# Nanobody mutants against a bacterial response regulatory domain-containing protein

Target sequence: MASTNSPYLLVVEDSDEDFEALNRVLGRHCEIEVPLRRCYDGDEALDFLYHKGDYAETETIGPPSLILLDLNMPGSNGREVLQQLKQDEQLRVIPVVVFTTSSNPKDIETCYRHGANSYLIKPMKVQQLKSSVCQLLNYWFGVTTLPETALSATALKRSA

Starting nanobody, numbered sequentially along the chain: QVQLQESGGGLVQAGGSLRLSCVASGRSISTDPMVWFRQAPGKERKFVAAIFLSLPIYAESVKGRFTISRDNAKNTVHLQMNSLKPEDTAVYYCHSTSMYGADQYWGKGTQVTVSS

Co-folded model of the target and the binder:
Amino acid sequence: MASTNSPYLLVVEDSDEDFEALNRVLGRHCEIEVPLRRCYDGDEALDFLYHKGDYAETETIGPPSLILLDLNMPGSNGREVLQQLKQDEQLRVIPVVVFTTSSNPKDIETCYRHGANSYLIKPMKVQQLKSSVCQLLNYWFGVTTLPETALSATALKRSA
Amino acid sequence: QVQLQESGGGLVQAGGSLRLSCVASGRSISTDPMVWFRQAPGKERKFVAAIFLSLPIYAESVKGRFTISRDNAKNTVHLQMNSLKPEDTAVYYCHSTSMYGADQYWGKGTQVTVSS
């Protein structure tokens, strides 16, 4: 059955304040509700997506339907995460939206060159955050279906 | 799959205006991210402006002078360039990234030359 794994949003964000602001908008203002999972930095995100480290053999969670990726995080930075994901033949199908405070033109240029599906600057005002996030959800979850082959390897292995 | 075609470039005197257009074919881009880059002679390609949904972003050097907009009925993105300077002389490229994956689509570019 094509619906054995629920779609979810992976948020890669080290700031509790920024995550809580996003979470509040999703819970109160958007017509589309999606489950969230959070990774605090790039290394955790890669471990989660590749099922390594603390995520080795701990869950049968399929891949996210969309990744919101901050660029400015401790450890492995978001630029490296983006590049690695989009070079991977299996993971590159997952849409990545860079969602960051950086308005640096070099960051914008680099992310688009590396295959980011969009680049959004975190708004300073709550109304703009609501508009950006809800439109983003409607775009990716309202009309978009990820190919079945992007589901978790565990789910696919059971059917093989 | 998506093909992008820029138009509207040309020669203009400093202080003048031009309007660039990028027409997409192959599928609708009504809400897709669309980006303008430019490349001056002997320099690397640089970001100019982007629009996703209804949210524009501009490079600092063009903020206040350039406006990016979308015409969904014509499957087109525009770049209105006002108060042009010789430093704006470049080939302007339209760019989009696939909804899934990392496929990138580039137009062939349109030349803008601003004379002093």
């Amino acid at each position: 059955m094509a619906s054995t794994n629920s779609p979810y949003l992976l948020v890669v964000e080290d700031s509790d304040e920024d995550f809580e602001a996003l979470n509040r908008v999703l819970g109160r203002h958007c017509e589309i509700e999606v489950p969230l999972r959070r990774c605090y930095d790039g290394d955790e995100a890669l471990d989660f997506l590749y099922h390594k480290g603390d995520y080795a053999e701990t869950e049968t969670i399929g891949p996210p339907s969309l990744i919101l990726l901050d660029l400015n995080m401790p450890g492995s930075n978001g630029r490296e995460v983006l590049q690695q994901l989009k070079q991977d033949e299996q993971l590159r199908v997952i849409p990545v939206v860079v969602f960051t405070t950086s308005s640096n033109p070099k960051d914008i240029e680099t992310c688009y060159r590396h295959g980011a599906n969009s680049y959004l600057i975190k708004p300073m005002k709550v109304q703009q955050l609501k508009s950006s996030v809800c439109q983003l959800l409607n775009y990716w979850f309202g009309v978009t279906t990820l190919p079945e082959t992007a589901l978790s390897a565990t789910a696919l292995k059971r059917s093989a | 799959q998506v093909q992008l075609q820029e138009s509207g470039g040309g020669l203009v005197q400093a202080g003048g205006s031009l309007r660039l257009s990028c027409v997409a074919s192959g599928r609708s881009i009504s809400t897709d991210p669309m980006v303008w880059f430019r490349q001056a002679p002997g320099k690397e390609r640089k970001f100019v402006a982007a629009i996703f949904l209804s949210l524009p972003i501009y490079a600092e050097s063009v903020k206040g002078r350039f406006t990016i907009s979308r015409d969904n009925a014509k499957n087109t993105v525009h770049l209105q360039m006002n108060s042009l300077k010789p430093e704006d002389t470049a080939v302007y490229y339209c760019h989009s990234t696939s909804m899934y994956g990392a496929d990138q689509y580039w137009g062939k570019g349109t030349q803008v030359t601003v004379s002093s």

None of these binders has been made or assayed, so every structure and binding effect is a prediction.

## Mutant 1: M to E at position 99, G to N at position 101

In the binder's CDR3, M99 rests against target Y139 and W140, and its backbone hydrogen-bonds to target N117. The G101 backbone bonds to target K86, R92 and N117. Once these mutations are made, the binder is predicted to grip more tightly than the starting design.

E99 hydrogen-bonds to target Y139 and forms a salt bridge with R158, while N101 keeps only the bond to R92. The new polar pairings may outweigh the lost contacts, though neither mutation is isolated. This mutant becomes the reference, the design that further mutations build on.

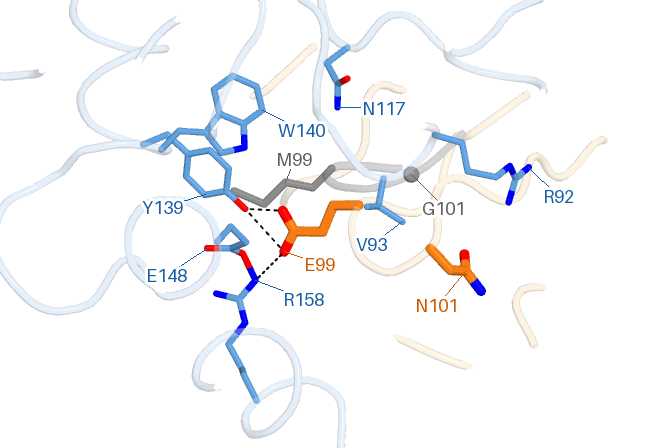
Positions 99 (M to E) and 101 (G to N), old side chains gray and new orange, with target R92, Y139 and R158 in blue. Throughout, dashed lines are the polar contacts of just the one model drawn; the discussion ignores those that don't recur across predictions.

## Mutant 2: V to I at position 35, L to V at position 55

Binder V35, in CDR1, touches target Y112, and L55, in CDR2, lies against target S132, Q135 and L136. Scoring the pair suggests poorer binding than the reference.

I35 still meets target Y112, but V55 reaches only S132. The shorter side chain probably leaves the helix under-packed. Neither mutation is kept.

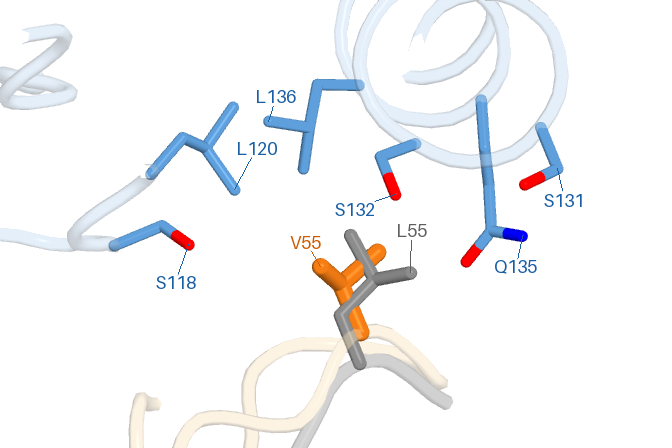
L to V at position 55, near target S132, Q135 and L136.

## Mutant 3: F to H at position 52, N to W at position 101

Binder F52, in CDR2, sits among target S118, L136, Y139 and W140, while N101 bonds through its backbone to target R92. By the model's reckoning, this mutant is a far weaker binder than the reference.

No reliable pose emerges. Histidine may be too polar for this largely hydrophobic patch, or tryptophan too bulky for the loop. The reference stands.

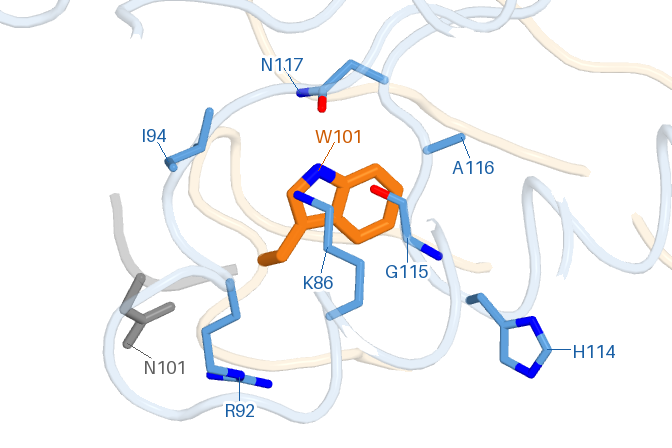
N to W at position 101, overlaid on the reference pose near target K86 and R92.

## Mutant 4: I to M at position 57, N to D at position 101

Binder I57, in CDR2, contacts target Y112, Y119 and I121, and N101 has its backbone bond to target R92. The predicted call on this pair is that it enhances binding.

M57 keeps those neighbors and adds target I108, plausibly because its long, flexible chain reaches farther across the hydrophobic surface. D101 keeps the backbone bond, and its charge may also suit the arginine. Both are carried into the new reference.

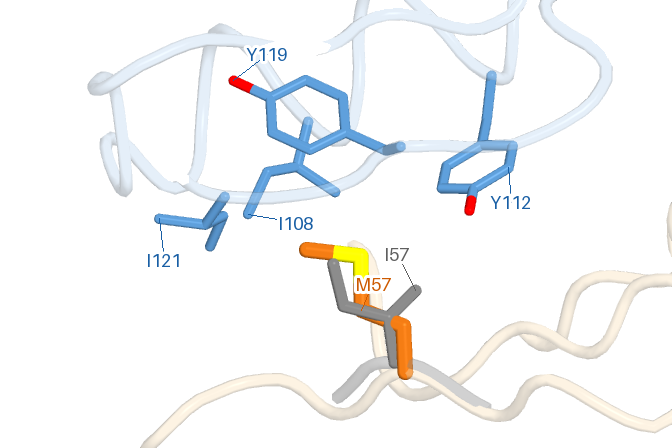
I to M at position 57, with target I108, Y112, Y119 and I121.

## Mutant 5: L to Q at position 53, S to R at position 54

In CDR2, binder L53 leans on target Q135 and Y139, and S54 hydrogen-bonds to Q135 through backbone and side chain. The computed consequence of changing both is that binding worsens sharply.

The model cannot place this mutant with confidence. Trading a nonpolar contact and a compact hydrogen bonder for long polar chains may unseat the loop. Both mutations are dropped.

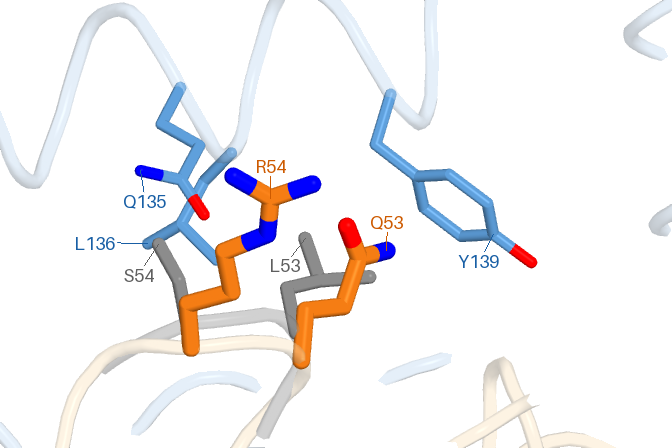
L to Q at position 53 and S to R at position 54, overlaid on the reference pose by target Q135 and Y139.

## Mutant 6: L to F at position 55, T to Y at position 97, D to G at position 101

Binder L55 covers target S132, Q135 and L136. In CDR3, T97 touches target G115 and D101 bonds to target R92. With all three mutations made, the binder is expected to hold far more loosely than the reference.

The pose is uncertain. Glycine at 101 is compatible with the starting complex, so crowding by the two new rings seems the likelier cause. Nothing is kept.

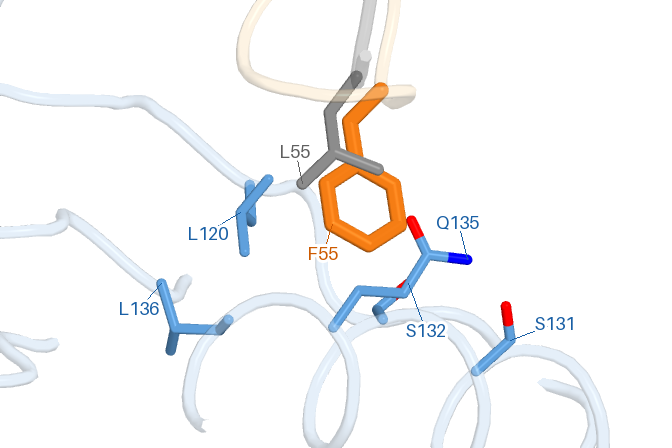
L to F at position 55, beside target S132, Q135 and L136.

## Mutant 7: F to L at position 52, A to W at position 102

Binder F52 now contacts target N117, S118, L136, Y139 and W140. A102, in CDR3, touches target R92 and bonds to it through the backbone. Scoring these mutations suggests much poorer binding.

There is no dependable complex to inspect. Leucine is hydrophobic but may not replace a flat ring, and tryptophan could crowd the target's arginine. The reference is unchanged.

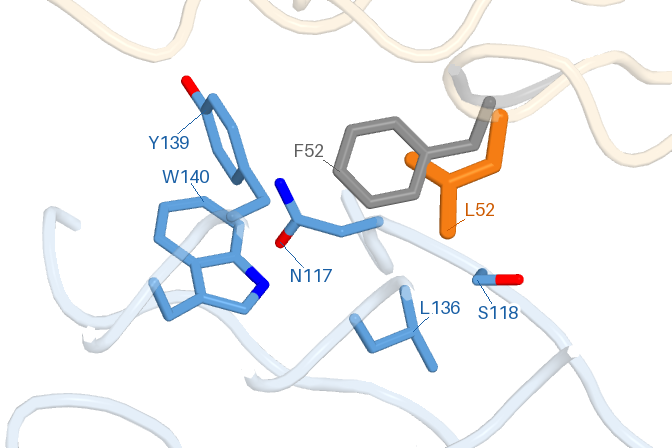
F to L at position 52, overlaid on the reference pose among target L136, Y139 and W140.

## Mutant 8: P to L at position 33, V to I at position 35, D to Y at position 103

In CDR1, binder P33 touches target N117 and V35 touches target Y112. In CDR3, D103 forms a salt bridge with target R92. The model rates this mutant far below the reference.

It finds no settled pose. The larger CDR1 side chains may not fit, and tyrosine cannot make the salt bridge. All three are discarded.

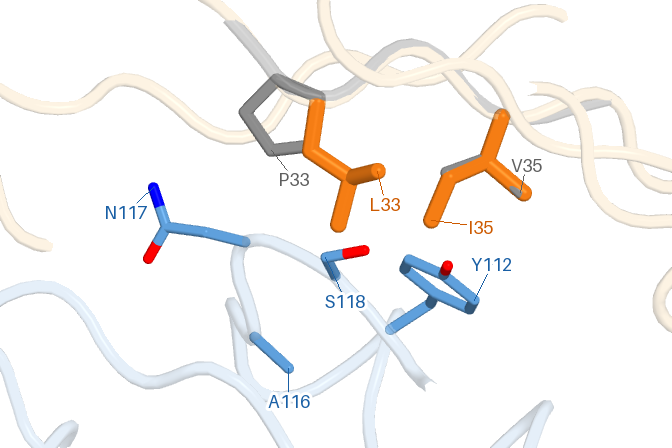
P to L at position 33 and V to I at position 35, overlaid on the reference pose near target Y112 and N117.

## Mutant 9: F to P at position 52, S to D at position 54

Binder F52 nestles by target L136, Y139 and W140, and S54 bonds to target Q135. The prediction for this pair is greatly reduced binding.

Placement is unreliable. Proline removes the aromatic ring and restricts the backbone, which could distort CDR2 whatever aspartate contributes. The reference stays.

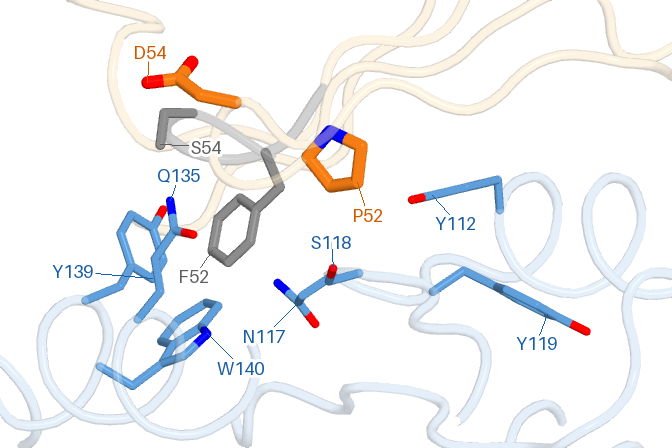
F to P at position 52 and S to D at position 54, near target Q135, Y139 and W140.

## Mutant 10: L to H at position 55, Q to L at position 104

Binder L55 meets target S132, Q135 and L136, while Q104, in CDR3, hydrogen-bonds to the backbone of target R113. Modelled binding worsens greatly with these mutations.

No trustworthy pose results. Leucine's side chain cannot make that hydrogen bond, and histidine may pack poorly against target L136. Neither is retained.

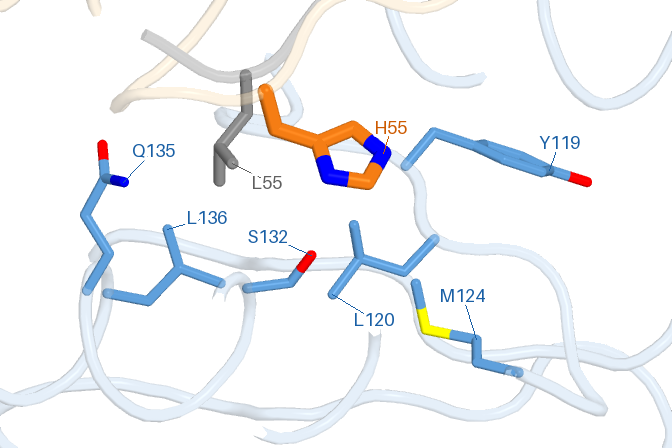
L to H at position 55, overlaid on the reference pose by target S132, Q135 and L136.

## Mutant 11: F to R at position 52, D to E at position 101

Binder F52 occupies the patch around target L136 and W140, and the D101 backbone bonds to target R92. Once both are mutated, the predicted grip is far looser than the reference's.

The complex is poorly defined. Putting a charge in a hydrophobic patch is probably costlier than lengthening the acid at 101. The mutant is set aside.

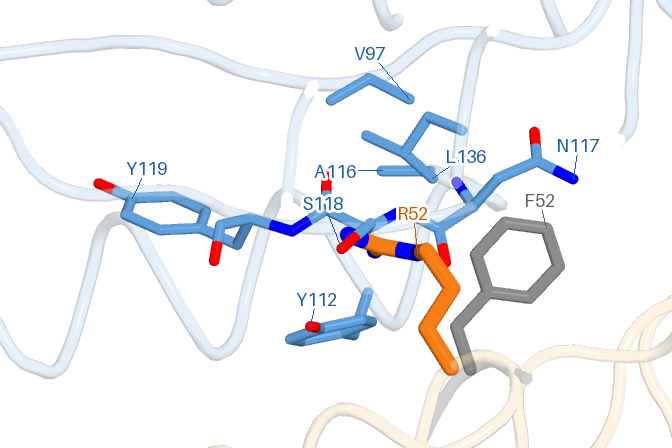
F to R at position 52, overlaid on the reference pose near target N117, S118 and L136.

## Mutant 12: S to E at position 54, L to P at position 55

Binder S54 bonds to target Q135, and L55 rests on target S132, Q135 and L136. Scoring this pair suggests poorer binding.

E54 bonds to target S118 and touches S132, while P55 touches S131. These contacts apparently do not make up for leaving Q135 and L136. The reference remains.

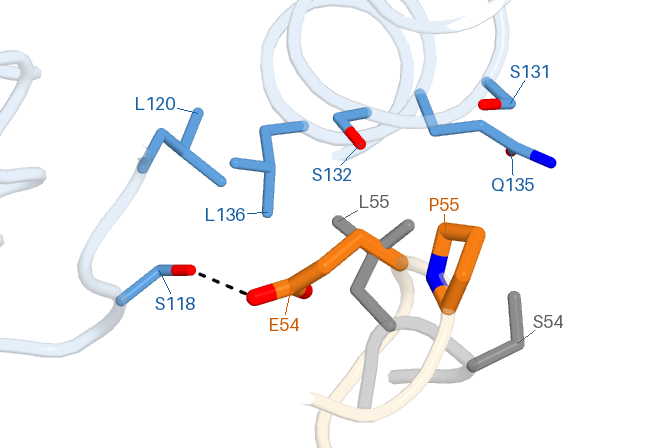
S to E at position 54 and L to P at position 55, with target S118, S131 and S132.

## Mutant 13: L to R at position 53, Q to R at position 104

Binder L53 lies on target Q135 and Y139, and Q104 bonds to the target R113 backbone. By the model's estimate, this mutant binds far more weakly than the reference.

It lacks a credible pose. The added positive charges may be repelled by target arginines such as R113. Neither goes forward.

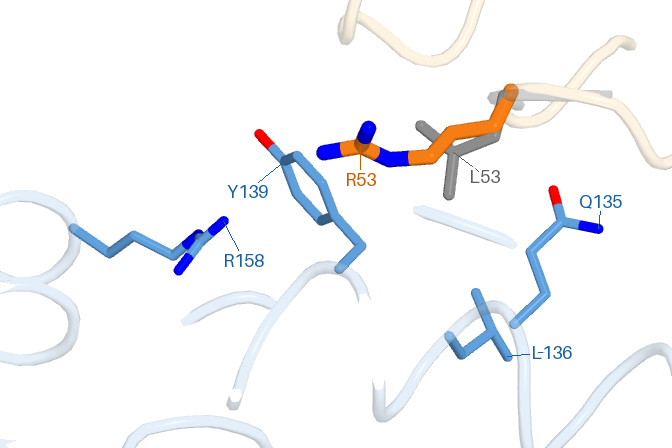
L to R at position 53, overlaid on the reference pose near target Q135, Y139 and R158.

## Mutant 14: L to T at position 53, L to K at position 55, T to I at position 97

Binder L53 and L55 together cover target S132, Q135, L136 and Y139, while T97 touches target G115. The predicted call is a large loss of binding.

The model settles on no clear arrangement. Replacing both leucines with polar residues likely strips CDR2 of useful packing, and the part played by I97 is unclear. The reference holds.

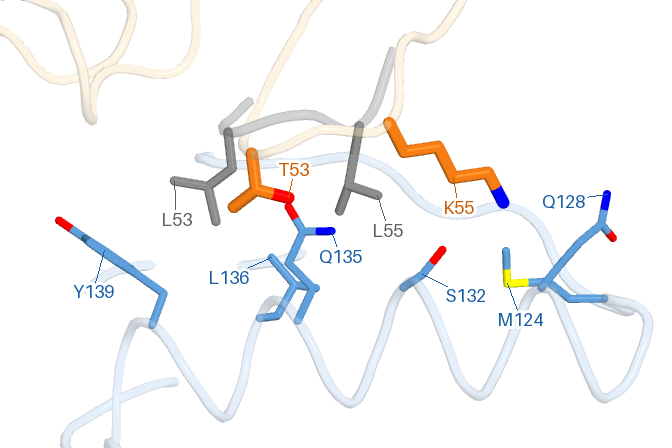
L to T at position 53 and L to K at position 55, overlaid on the reference pose along target Q135, L136 and Y139.

## Mutant 15: F to N at position 52, L to V at position 53, M to L at position 57

Binder F52 and L53 both touch target Y139, and M57 spans target I108, Y112, Y119 and I121. With these mutations, computed binding falls steeply.

No pose is convincing. All three side chains lose reach, so CDR2 may no longer fill the surface. None is adopted.

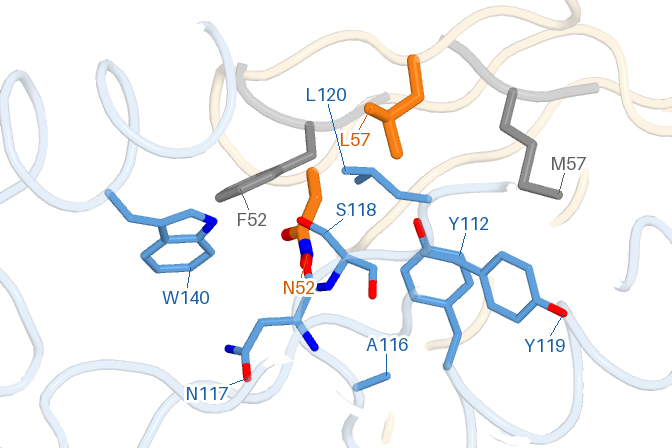
F to N at position 52 and M to L at position 57, near target Y112, Y119 and W140.

## Mutant 16: P to S at position 33, E to M at position 99, D to S at position 101

Binder P33 touches target N117, E99 hydrogen-bonds to target Y139, and D101 bonds to target R92. After these mutations, the binder is expected to grip about as tightly as the reference.

S33 adds a hydrogen bond to the target N117 backbone, M99 trades its bond for packing on Y139 and W140, and S101 keeps the backbone bond to R92. Binder F52 and L55 lose some contact, so gains and losses may cancel. The reference is not replaced.

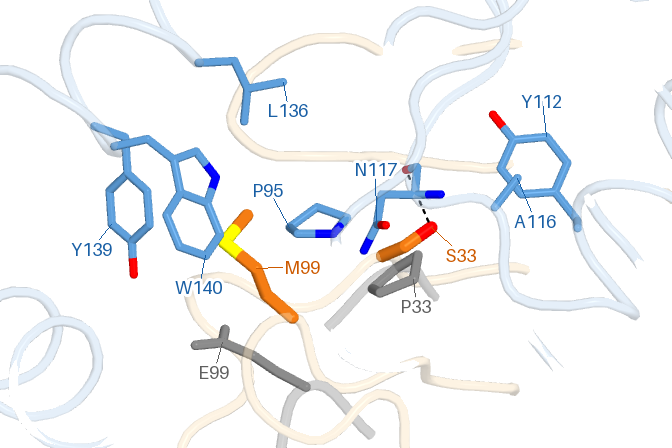
P to S at position 33 and E to M at position 99, with target N117, Y139 and W140.

## Mutant 17: L to W at position 55, Q to T at position 104

Binder L55 fits against target S132, Q135 and L136, and Q104 reaches the target R113 backbone. Scoring these mutations points to much poorer binding.

The binder's position is unresolved. Tryptophan may be too large for its site, and threonine too short to make the bond. Both are left behind.

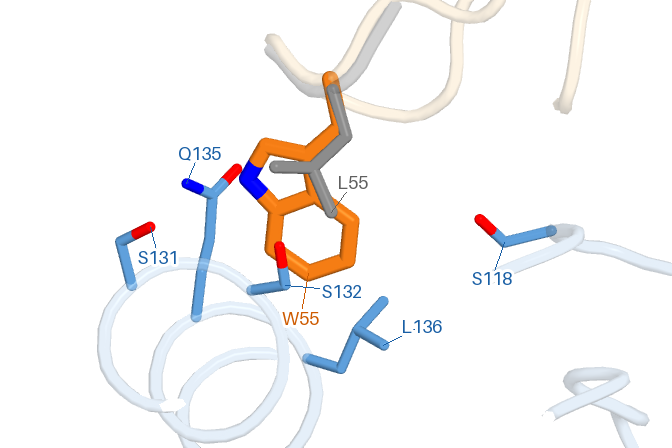
L to W at position 55, overlaid on the reference pose beside target S132, Q135 and L136.

## Mutant 18: P to T at position 33, D to S at position 101, D to E at position 103

Binder P33 touches target N117, while D101 and D103 engage target R92 by backbone bond and salt bridge, respectively. By the model's reckoning, this mutant is a stronger binder than the reference.

T33 bonds to the target N117 backbone, as serine does, and also packs against Y112, perhaps through its extra methyl group. Binder E99 gains a bond to target W140. S101 and E103 only graze R92, and binder F52 loses target N117 and S118. The new contacts of T33 and E99 plausibly explain the gain, though no mutation is isolated. This mutant becomes the reference.

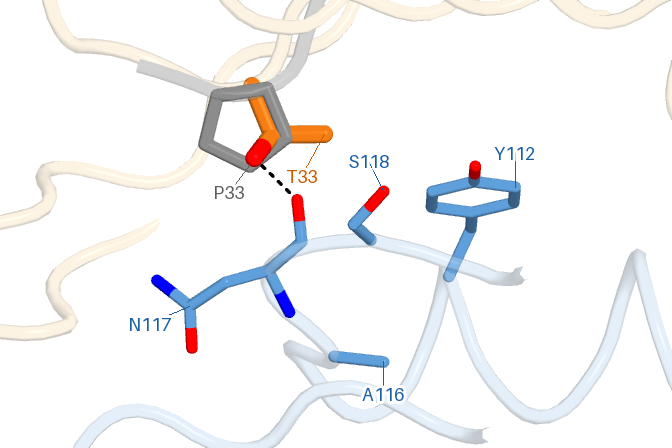
P to T at position 33, with target Y112 and N117.

## The resulting design

Mutant 18 is the best overall, differing from the start by T33, M57, E99, S101 and E103. It is predicted to bind far better than the starting nanobody, with moderate confidence in the interface.

Final sequence: QVQLQESGGGLVQAGGSLRLSCVASGRSISTDTMVWFRQAPGKERKFVAAIFLSLPMYAESVKGRFTISRDNAKNTVHLQMNSLKPEDTAVYYCHSTSEYSAEQYWGKGTQVTVSS

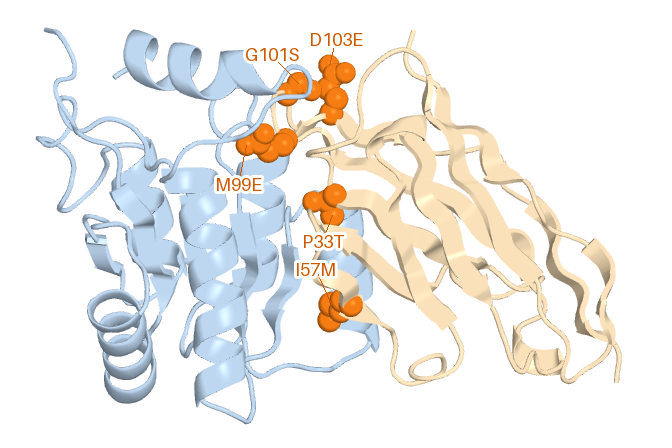
The whole final complex, target pale blue and binder pale orange, with side chains that differ from the start as orange spheres.

## What this target wants

The predictions favor hydrophobic CDR2 side chains: F52 against target L136, Y139 and W140, leucines at 53 and 55 along the same helix, and a long, flexible M57 across target I108, Y112, Y119 and I121. Binder V35 and framework F47 add packing on target Y112, and framework F37 on E109 and R113.

They also favor well-placed polar groups: a small hydroxyl-bearing residue at binder position 33 for the target N117 backbone, glutamate at 99 for target Y139 and W140, and glutamine at 104 for the target R113 backbone. Position 101 accepts several small side chains, and the salt bridge from 103 appears dispensable.

The predictions argue against replacing binder residues 52 to 55 or Q104, and against bulky side chains at 97, 101 or 102. Because every mutant combines mutations, these preferences are inferred from patterns across mutants.